Antibody Fv design against a DUF86 domain-containing protein

The starting design is an antibody Fv, a heavy and a light variable domain, with no reliable modelled position on its target, a DUF86 domain-containing protein from Cellulomonadaceae. All structures and outcomes here are computed, and none has been tested by experiment.

Target sequence: MQRDRLFVTGMVDACVRIVHLTDGRDVTELERTPTEREALLWNFTVPGEAANQVSDDLRAAHPDVPWRHATSLRNRIVHGYWAIELDVLVSTARQVVPDMLERLRRAFAALDR

Starting design: VH: EVQLVESGGGLVQPGKSLKLSCEASGFLFDYYEMHWVRQAPGRGLESVAYISRRSRTTKYADAVKGRFTVSRDNAKNLLFLQMNILKSEDTAMYYCARLTFNSSYWGQGTMVTVSS VL: DIQMTQSPSSLPASLGDRVTINCQASQDIGSNLNWYQQKPGKAPKLLIYYTSSLADGVPSRFSGSGSGRDSSFTISSLESEDIGSYYCQQLKSLFVTFGPGTKLEIK

Predicted complex (target, then binder):
């Protein structure tokens, strides 16, 4: 079974949800919507967990994917979840995650070949 | 490669309208929020309009609110700026831009001149 | 809107000088600040992102620092190709804003 495919699919799905949850929303709006804020926090942890578990062969084959950034994202959230800086999450979701999602989709397409 | 190509600029009289277009290629256009930025001759950069990736949210500079409308057609990879009730102070080079925290891509710009 | 200011507005300098440009935001933007270089007739080029990180292909003589409301940009040893205008930009809000610019000239 291809464990890498499972983990990359999970990363793609989480990034899609992050982009959706923050599309056109700023910190002020998310402060007023705690359910969406909590969903955002959860979806940031999934790519970091999955990035730790993909194979070294996959990492070596796709060095353009930011595997280390995904892990760092998860660590920032887990380390500070009681005092989470929402502005960091929102800016990351709006400005970093789209590029990461494009790179992950390319990696997934290569696995299907 | 990411490319942004603006068009639709020109010389117009005050009070008239003009519609700018920007054609995007080389990236998944509907994954990115987009910006219009202008620069009057000899002046600094000024953000004009923002649009979220699925048009849920738009924002405008105070100087253009109520006169300018940003829109996008994600199926055609097009960004638009409808400029109504043009004033001489709207004279500028208009750039289509994709601005993220770690990258920026700009078109070549299209010049809008508002003069009698 | 988050207002951005820059100082100085014009900066004459000699080749080899250390050059510093300052930027202030009207409210706390954390590290959500970028620096751009613009040559006459060209679109802006990203130099520094997230306050202090070099963009790809940017020489190491460029650097940035700061946090919150106050940031600075430094060229450690000015070269003739560094002539142009420099802008700070906040990206904390949906509607990004630029500083008024600093024109860097050889004296």
């Amino acid at each position: 079974m291809q464990r890498d495919r499972l983990f990359v699919t999970g990363m793609v799905d989480a990034c899609v949800r992050i982009v959706h949850l923050t599309d056109g929303r700023d910190v002020t709006e998310l402060e007023r919507t705690p359910t969406e804020r909590e969903a955002l926090l959860w979806n940031f942890t999934v790519p970091g967990e999955a990035a730790n578990q993909v194979s070294d062969d996959l990492r070596a084959a796709h060095p353009d994917v930011p595997w280390r950034h995904a892990t760092s994202l998860r660590n920032r959230i887990v380390h500070g979840y009681w005092a989470i800086e929402l502005d960091v999450l929102v800016s990351t979701a709006r400005q970093v995650v789209p590029d990461m999602l494009e790179r992950l989709r390319r990696a997934f397409a290569a696995l299907d070949r | 490669e990411v490319q942004l190509v603006e068009s639709g600029g020109g010389l117009v009289q005050p009070g008239k309208s003009l519609k700018l277009s920007c054609e995007a290629s080389g990236f998944l256009f509907d994954y990115y929020e987009m910006h219009w930025v202008r620069q009057a001759p000899g002046r600094g950069l000024e953000s004009v309009a923002y649009i979220s990736r699925r048009s849920r949210t738009t924002k405008y500079a105070d100087a253009v609110k109520g006169r300018f409308t940003v829109s996008r057609d994600n199926a055609k990879n097009l960004l638009f700026l409808q400029m109504n009730i043009l004033k001489s102070e709207d004279t500028a080079m208009y750039y289509c831009a994709r601005l993220t925290f770690n990258s920026s891509y700009w078109g070549q710009g299209t010049m809008v001149t508002v003069s009698s | 809107d988050i207002q951005m200011t820059q100082s100085p507005s014009s900066l004459p300098a000699s080749l080899g000088d250390r050059v510093t440009i300052n930027c202030q935001a009207s409210q706390d933007i954390g590290s959500n600040l970028n620096w751009y270089q613009q040559k006459p007739g060209k679109a802006p080029k990203l130099l520094i992102y997230y306050t202090s990180s070099l963009a790809d292909g940017v020489p190491s003589r460029f650097s940035g620092s700061g946090s919150g409301r106050d940031s600075s940009f430094t060229i450690s040893s000015l070269e003739s190709e560094d002539i142009g205008s420099y802008y700070c930009q906040q990206l904390k809000s949906l509607f990004v804003t630029f500083g008024p610019g600093t024109k860097l000239e050889i004296k």

Numbering runs sequentially along each chain, and binder residues are marked heavy or light.

Trial 1. The light chain replacement N to H at position 32, in CDR-L1, is predicted to boost binding greatly. The Fv now settles into a definite pose, with light H32 only grazing target D87 and S91. Such faint contact does not explain so large a gain. This becomes the best design so far, and each following trial starts from whichever design holds that place.

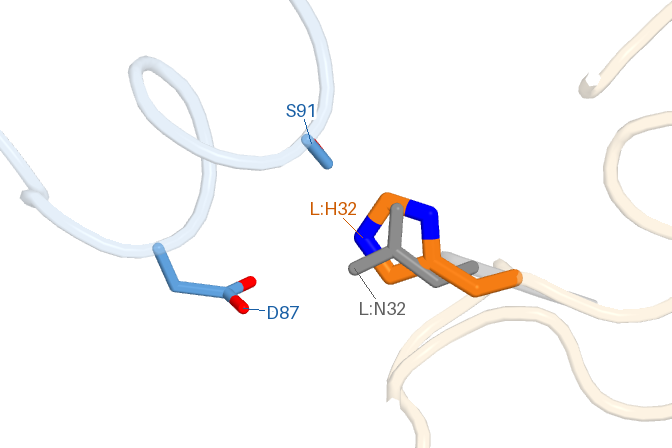
Light N to H at position 32 with target D87 and S91, the old side chain in gray, the new in orange and target residues in blue. Each close-up shows one of several predicted models, with close polar atoms joined by dashes; only those that persist from model to model count as bonds in the text.

Trial 2. Changing heavy R to Y at position 54, in CDR-H2, is predicted to be harmless but no help. The backbone hydrogen bond to target D23 persists, and the ring adds packing against target V19, H20 and D23. Elsewhere, light S93 gains a backbone hydrogen bond to target R94, while heavy Y31 loses its packing on target E102. These changes may cancel, and arginine stays.

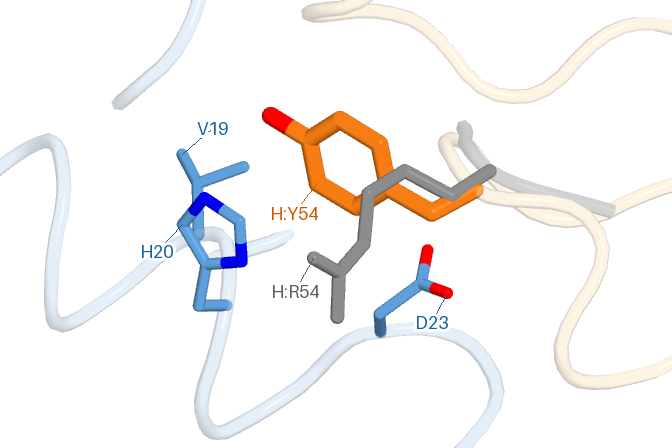
Heavy R to Y at position 54 with target V19, H20 and D23.

Trial 3. With light L to M at position 91, in CDR-L3, the design scores about level with the best design so far. Leucine packs against target Q95 and bonds to it through the backbone, whereas methionine just brushes target R94 and Q95. The lost contacts seem dispensable, but leucine is retained.

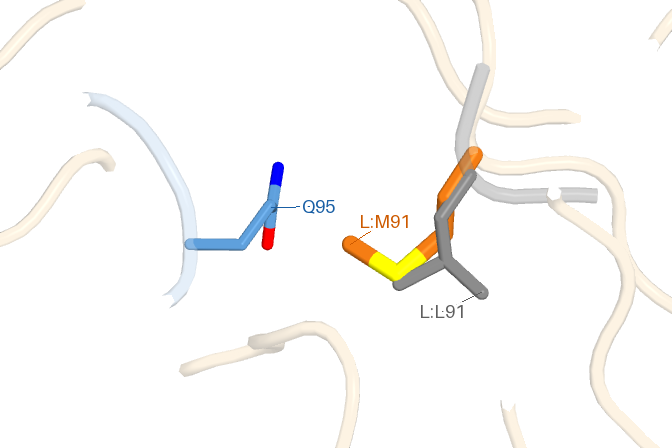
Light L to M at position 91 with target Q95.

Trial 4. Heavy F to Y at position 101, in CDR-H3, leaves the modelled interface about as good as before. Both residues make a backbone hydrogen bond to target Q95 and lie against target Q95 and V96. The added hydroxyl finds no partner, and the replacement is dropped.

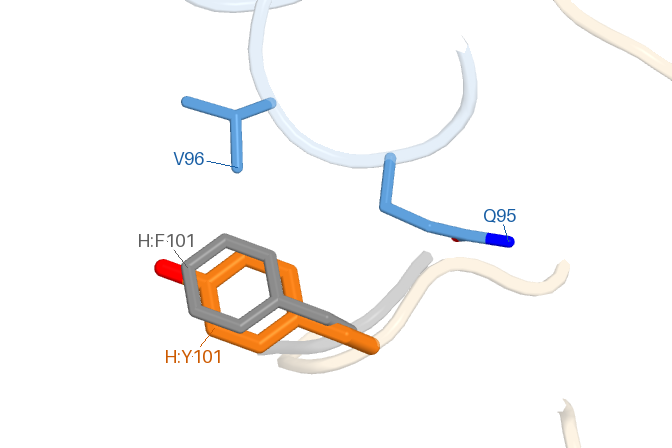
Heavy F to Y at position 101 with target Q95 and V96.

Trial 5. Heavy T to E at position 100, also in CDR-H3, is predicted to be very harmful. Threonine makes only glancing contact with target Q95, yet with glutamate the Fv has no dependable pose. Repulsion from target D99, one helical turn from Q95, is a plausible cause. Threonine stays.

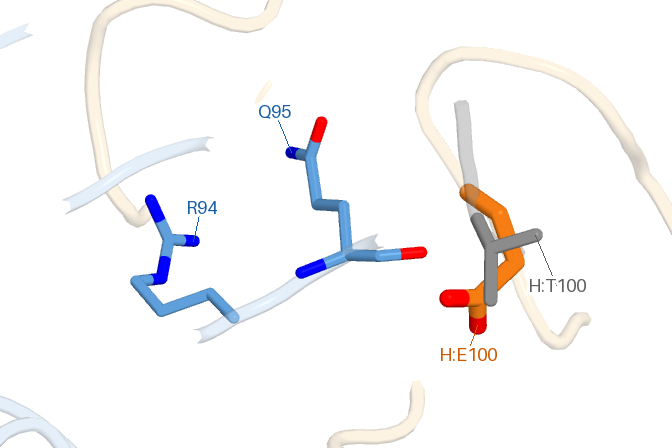
Heavy T to E at position 100 with target R94 and Q95.

Trial 6. On changing heavy E to W at position 33, in CDR-H1, the modelled interface deteriorates sharply. Glutamate forms a salt bridge with target R94, and with tryptophan the pose becomes uncertain. The lost charge pair, the added bulk or both could be responsible. Glutamate is kept.

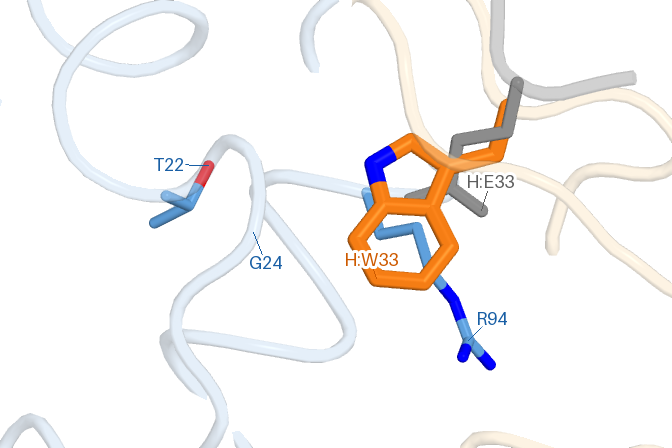
Heavy E to W at position 33 with target T22, G24 and R94.

Trial 7. Heavy T to Q at position 100 makes little difference to predicted binding. The longer, neutral side chain packs against target Q95 and hydrogen-bonds to its backbone. Around target D23, heavy R53 gains a salt bridge, but heavy S52 and R54 lose their hydrogen bonds. The exchange appears even, and threonine remains.

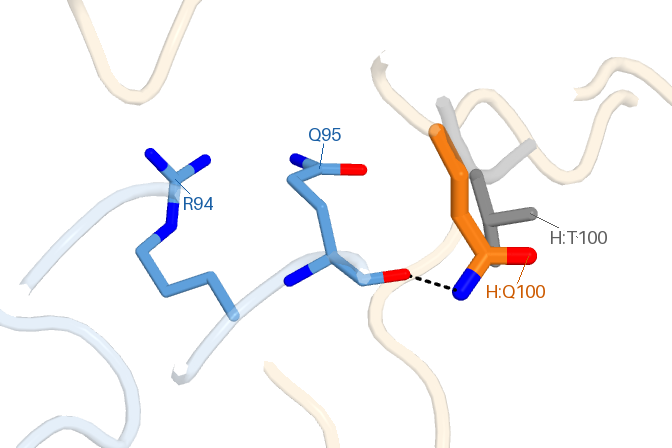
Heavy T to Q at position 100 with target R94 and Q95.

Trial 8. The replacement of heavy T to K at position 100 scores above the best design so far. Like glutamine, lysine bonds to the backbone of target Q95, but it also lies against target D99 and forms a salt bridge with it. Heavy Y32 and R53 gain hydrogen bonds to target D99 and T22, respectively, while heavy Y31 and light L91 each give up some contact. Complementing the charge of target D99 probably accounts for the gain, and lysine is carried forward.

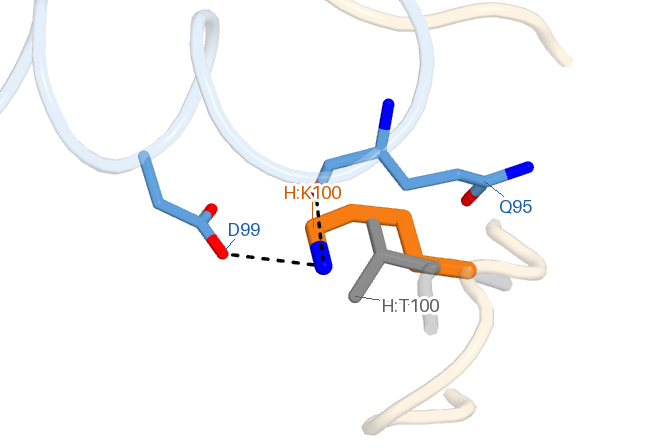
Heavy T to K at position 100 with target Q95 and D99.

Trial 9. Light L to F at position 94, in CDR-L3, is predicted to be helpful. Leucine rests against target G24 and R94, and the broader ring extends that packing along the target loop to R25 and D26. This may outweigh the loss of the salt bridge from light K92 to target D87 and of heavy F101's packing on target V96. Phenylalanine is adopted.

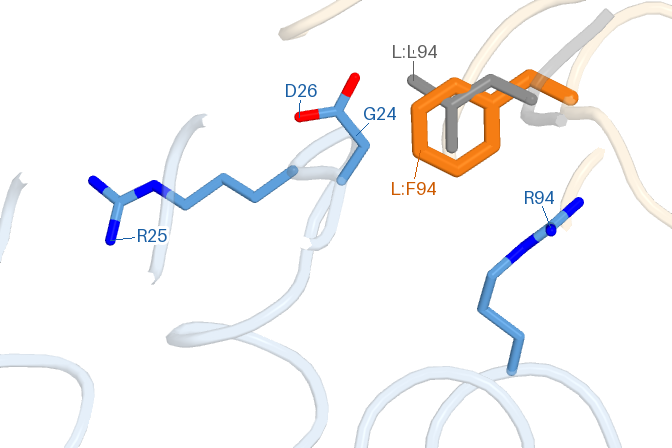
Light L to F at position 94 with target G24, R25, D26 and R94.

Trial 10. Heavy K to Q at position 100 is predicted to diminish binding. The hydrogen bond to the target Q95 backbone survives, but the salt bridge to target D99 goes, as does heavy R56's backbone bond to target D23. Regaining the contacts lost in trial 9 does not compensate. The series at this position suggests that charge matters, with positive favored, neutral tolerated and negative disruptive. Lysine stays.

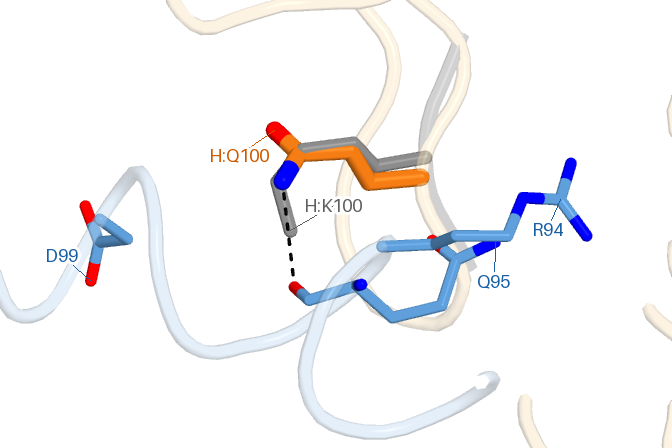
Heavy K to Q at position 100 with target R94, Q95 and D99.

Trial 11. With heavy F to N at position 101, the modelled interface improves. Asparagine keeps the same backbone hydrogen bond and packing with target Q95, so the contacts offer no explanation. A small polar side chain may suit this spot better than either aromatic ring tried. It joins the best design so far.

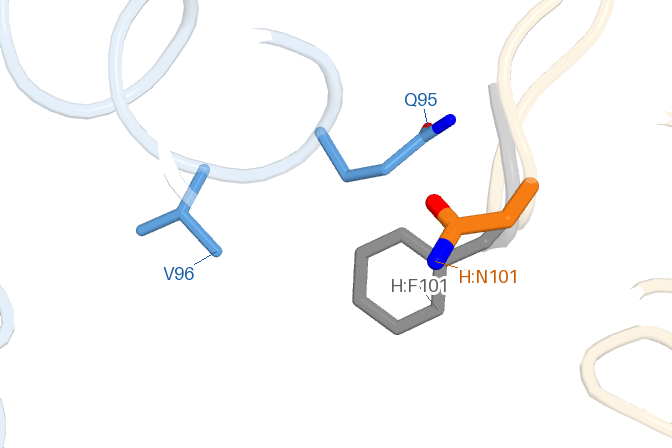
Heavy F to N at position 101 with target Q95 and V96.

Trial 12. Light G to K at position 30, in CDR-L1, is predicted to be neutral. Glycine has no lasting contact with the target, while lysine reaches target E85 to form a salt bridge. A charge pair at the rim may be too exposed to water to add much. Glycine remains.

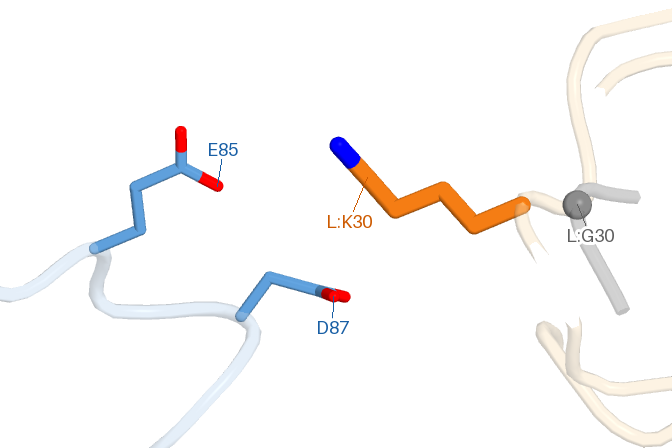
Light G to K at position 30 with target E85 and D87.

Trial 13. After heavy S to Y at position 55, in CDR-H2, the design scores much the same. Either residue merely skims target D23, so the ring apparently finds no useful surface. The replacement is set aside.

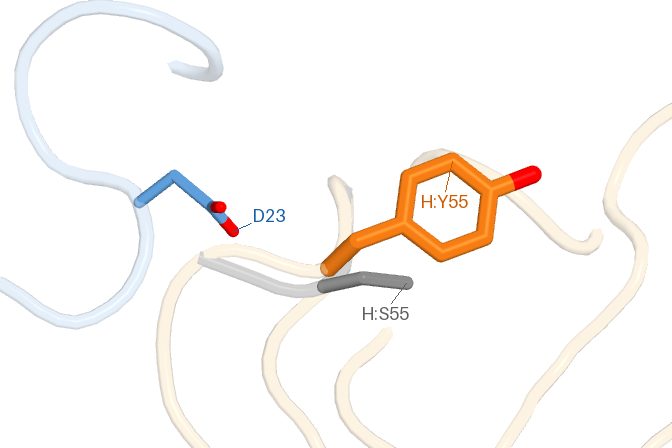
Heavy S to Y at position 55 with target D23.

Trial 14. Heavy R to P at position 53, in CDR-H2, is predicted to boost binding. Proline keeps the packing against target V19 but gives up arginine's hydrogen bonds to target T22, D23 and A93. Heavy Y31 also loses a hydrogen bond to target R105. In return, heavy L28 packs against target L101, heavy Y32 bonds to the target P98 backbone, and light S93 bonds through its backbone to target R94. Proline may stiffen the loop and let its neighbors seat better, and it is carried forward.

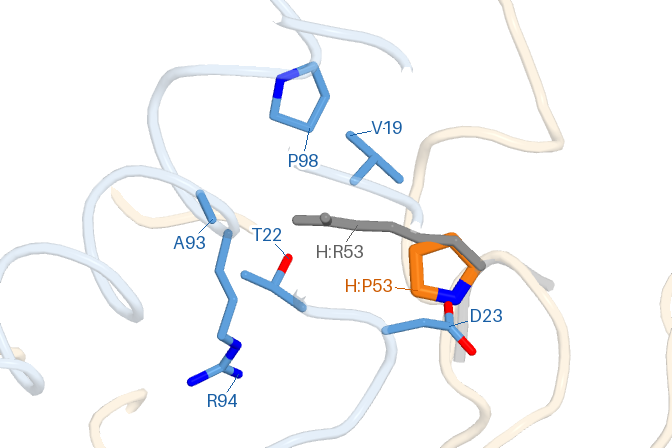
Heavy R to P at position 53 with target V19, T22, D23, A93, R94 and P98.

Trial 15. The reversal of light F to L at position 94 is predicted to be harmless. Packing on target R25 and D26 disappears, while heavy R54 picks up packing and a hydrogen bond with target H20. The ring's advantage in trial 9 therefore seems to depend on the rest of the design. With no gain here, phenylalanine stays.

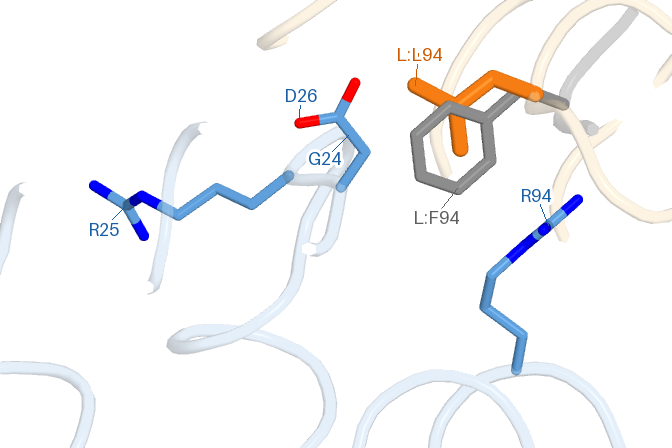
Light F to L at position 94 with target G24, R25, D26 and R94.

Trial 16. Light F to Y at position 94 scores on a par with the best design so far. Tyrosine covers the same target residues, hydrogen-bonds to the target R25 backbone and adds a bond from its own backbone to target R94. Light K92 loses its backbone bond to that arginine, while heavy E33, S52 and P53 gain contacts. The new bonds may largely replace bonds to water, and phenylalanine is kept.

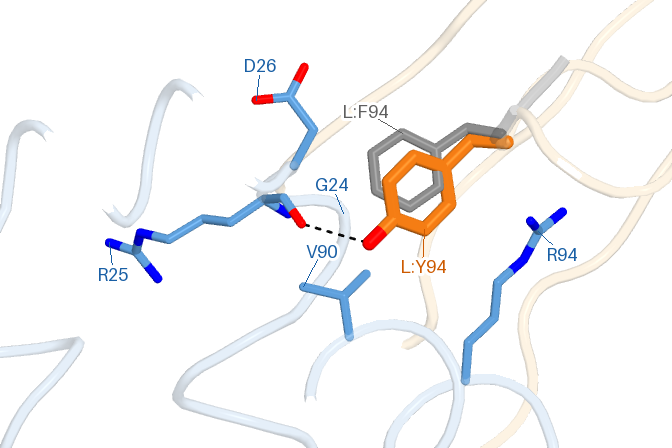
Light F to Y at position 94 with target G24, R25, D26, V90 and R94.

Trial 17. Heavy R to D at position 56, in CDR-H2, scores below the best design so far. Arginine lies against target D23 and R25 and forms a salt bridge with target E29, despite the like charge of R25. Aspartate keeps the backbone bond and packing with target D23, but loses the other contacts and puts its negative charge beside that acid. The lost bridge and new repulsion are the likely causes, and arginine is retained.

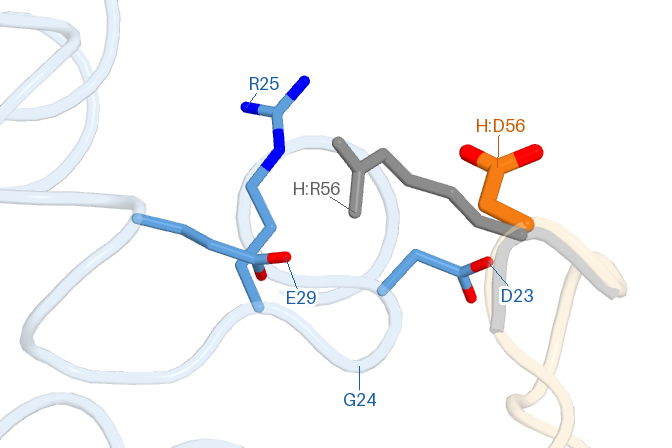
Heavy R to D at position 56 with target D23, G24, R25 and E29.

The best design overall comes from trial 14 and carries light H32 and F94 with heavy P53, K100 and N101. It scores far above the start, and its interface is predicted with confidence.

Final design: VH: EVQLVESGGGLVQPGKSLKLSCEASGFLFDYYEMHWVRQAPGRGLESVAYISPRSRTTKYADAVKGRFTVSRDNAKNLLFLQMNILKSEDTAMYYCARLKNNSSYWGQGTMVTVSS VL: DIQMTQSPSSLPASLGDRVTINCQASQDIGSHLNWYQQKPGKAPKLLIYYTSSLADGVPSRFSGSGSGRDSSFTISSLESEDIGSYYCQQLKSFFVTFGPGTKLEIK

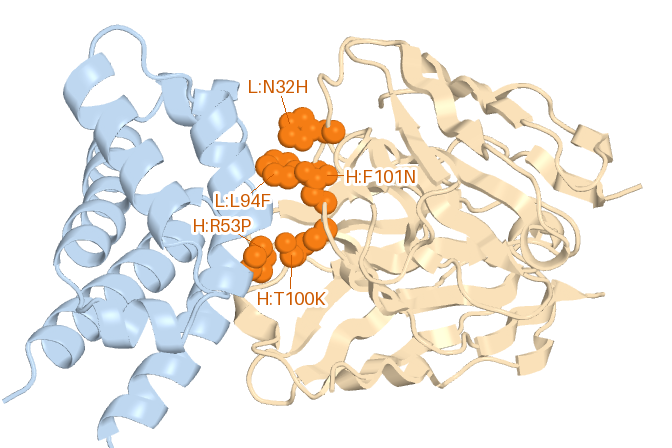
The whole final complex, with the target in pale blue, the binder in pale orange and side chains that differ from the start as orange spheres.

The predictions favor a binder that spans the target's D23 to D26 loop and the helix face from R94 to R105. Matched charges appear central: an acid at heavy 33 for target R94, lysine at heavy 100 for target D99, and arginine at heavy 56 for target E29. Heavy L28, Y31 and Y32 pack against the helices, heavy S52, R54 and T57 hydrogen-bond to the loop, and light K92 and S93 bond to target R94. The models also favor compact proline at heavy 53, small polar asparagine at heavy 101 and histidine at light 32, although contacts do not fully explain these preferences. Light 94 suits a large hydrophobic or aromatic side chain, with F, Y and L about equal in the final setting.

The predictions argue against acids at heavy 100 or 56 and tryptophan at heavy 33. Extra contacts alone, such as those from tyrosine at heavy 54 or lysine at light 30, bring no predicted benefit.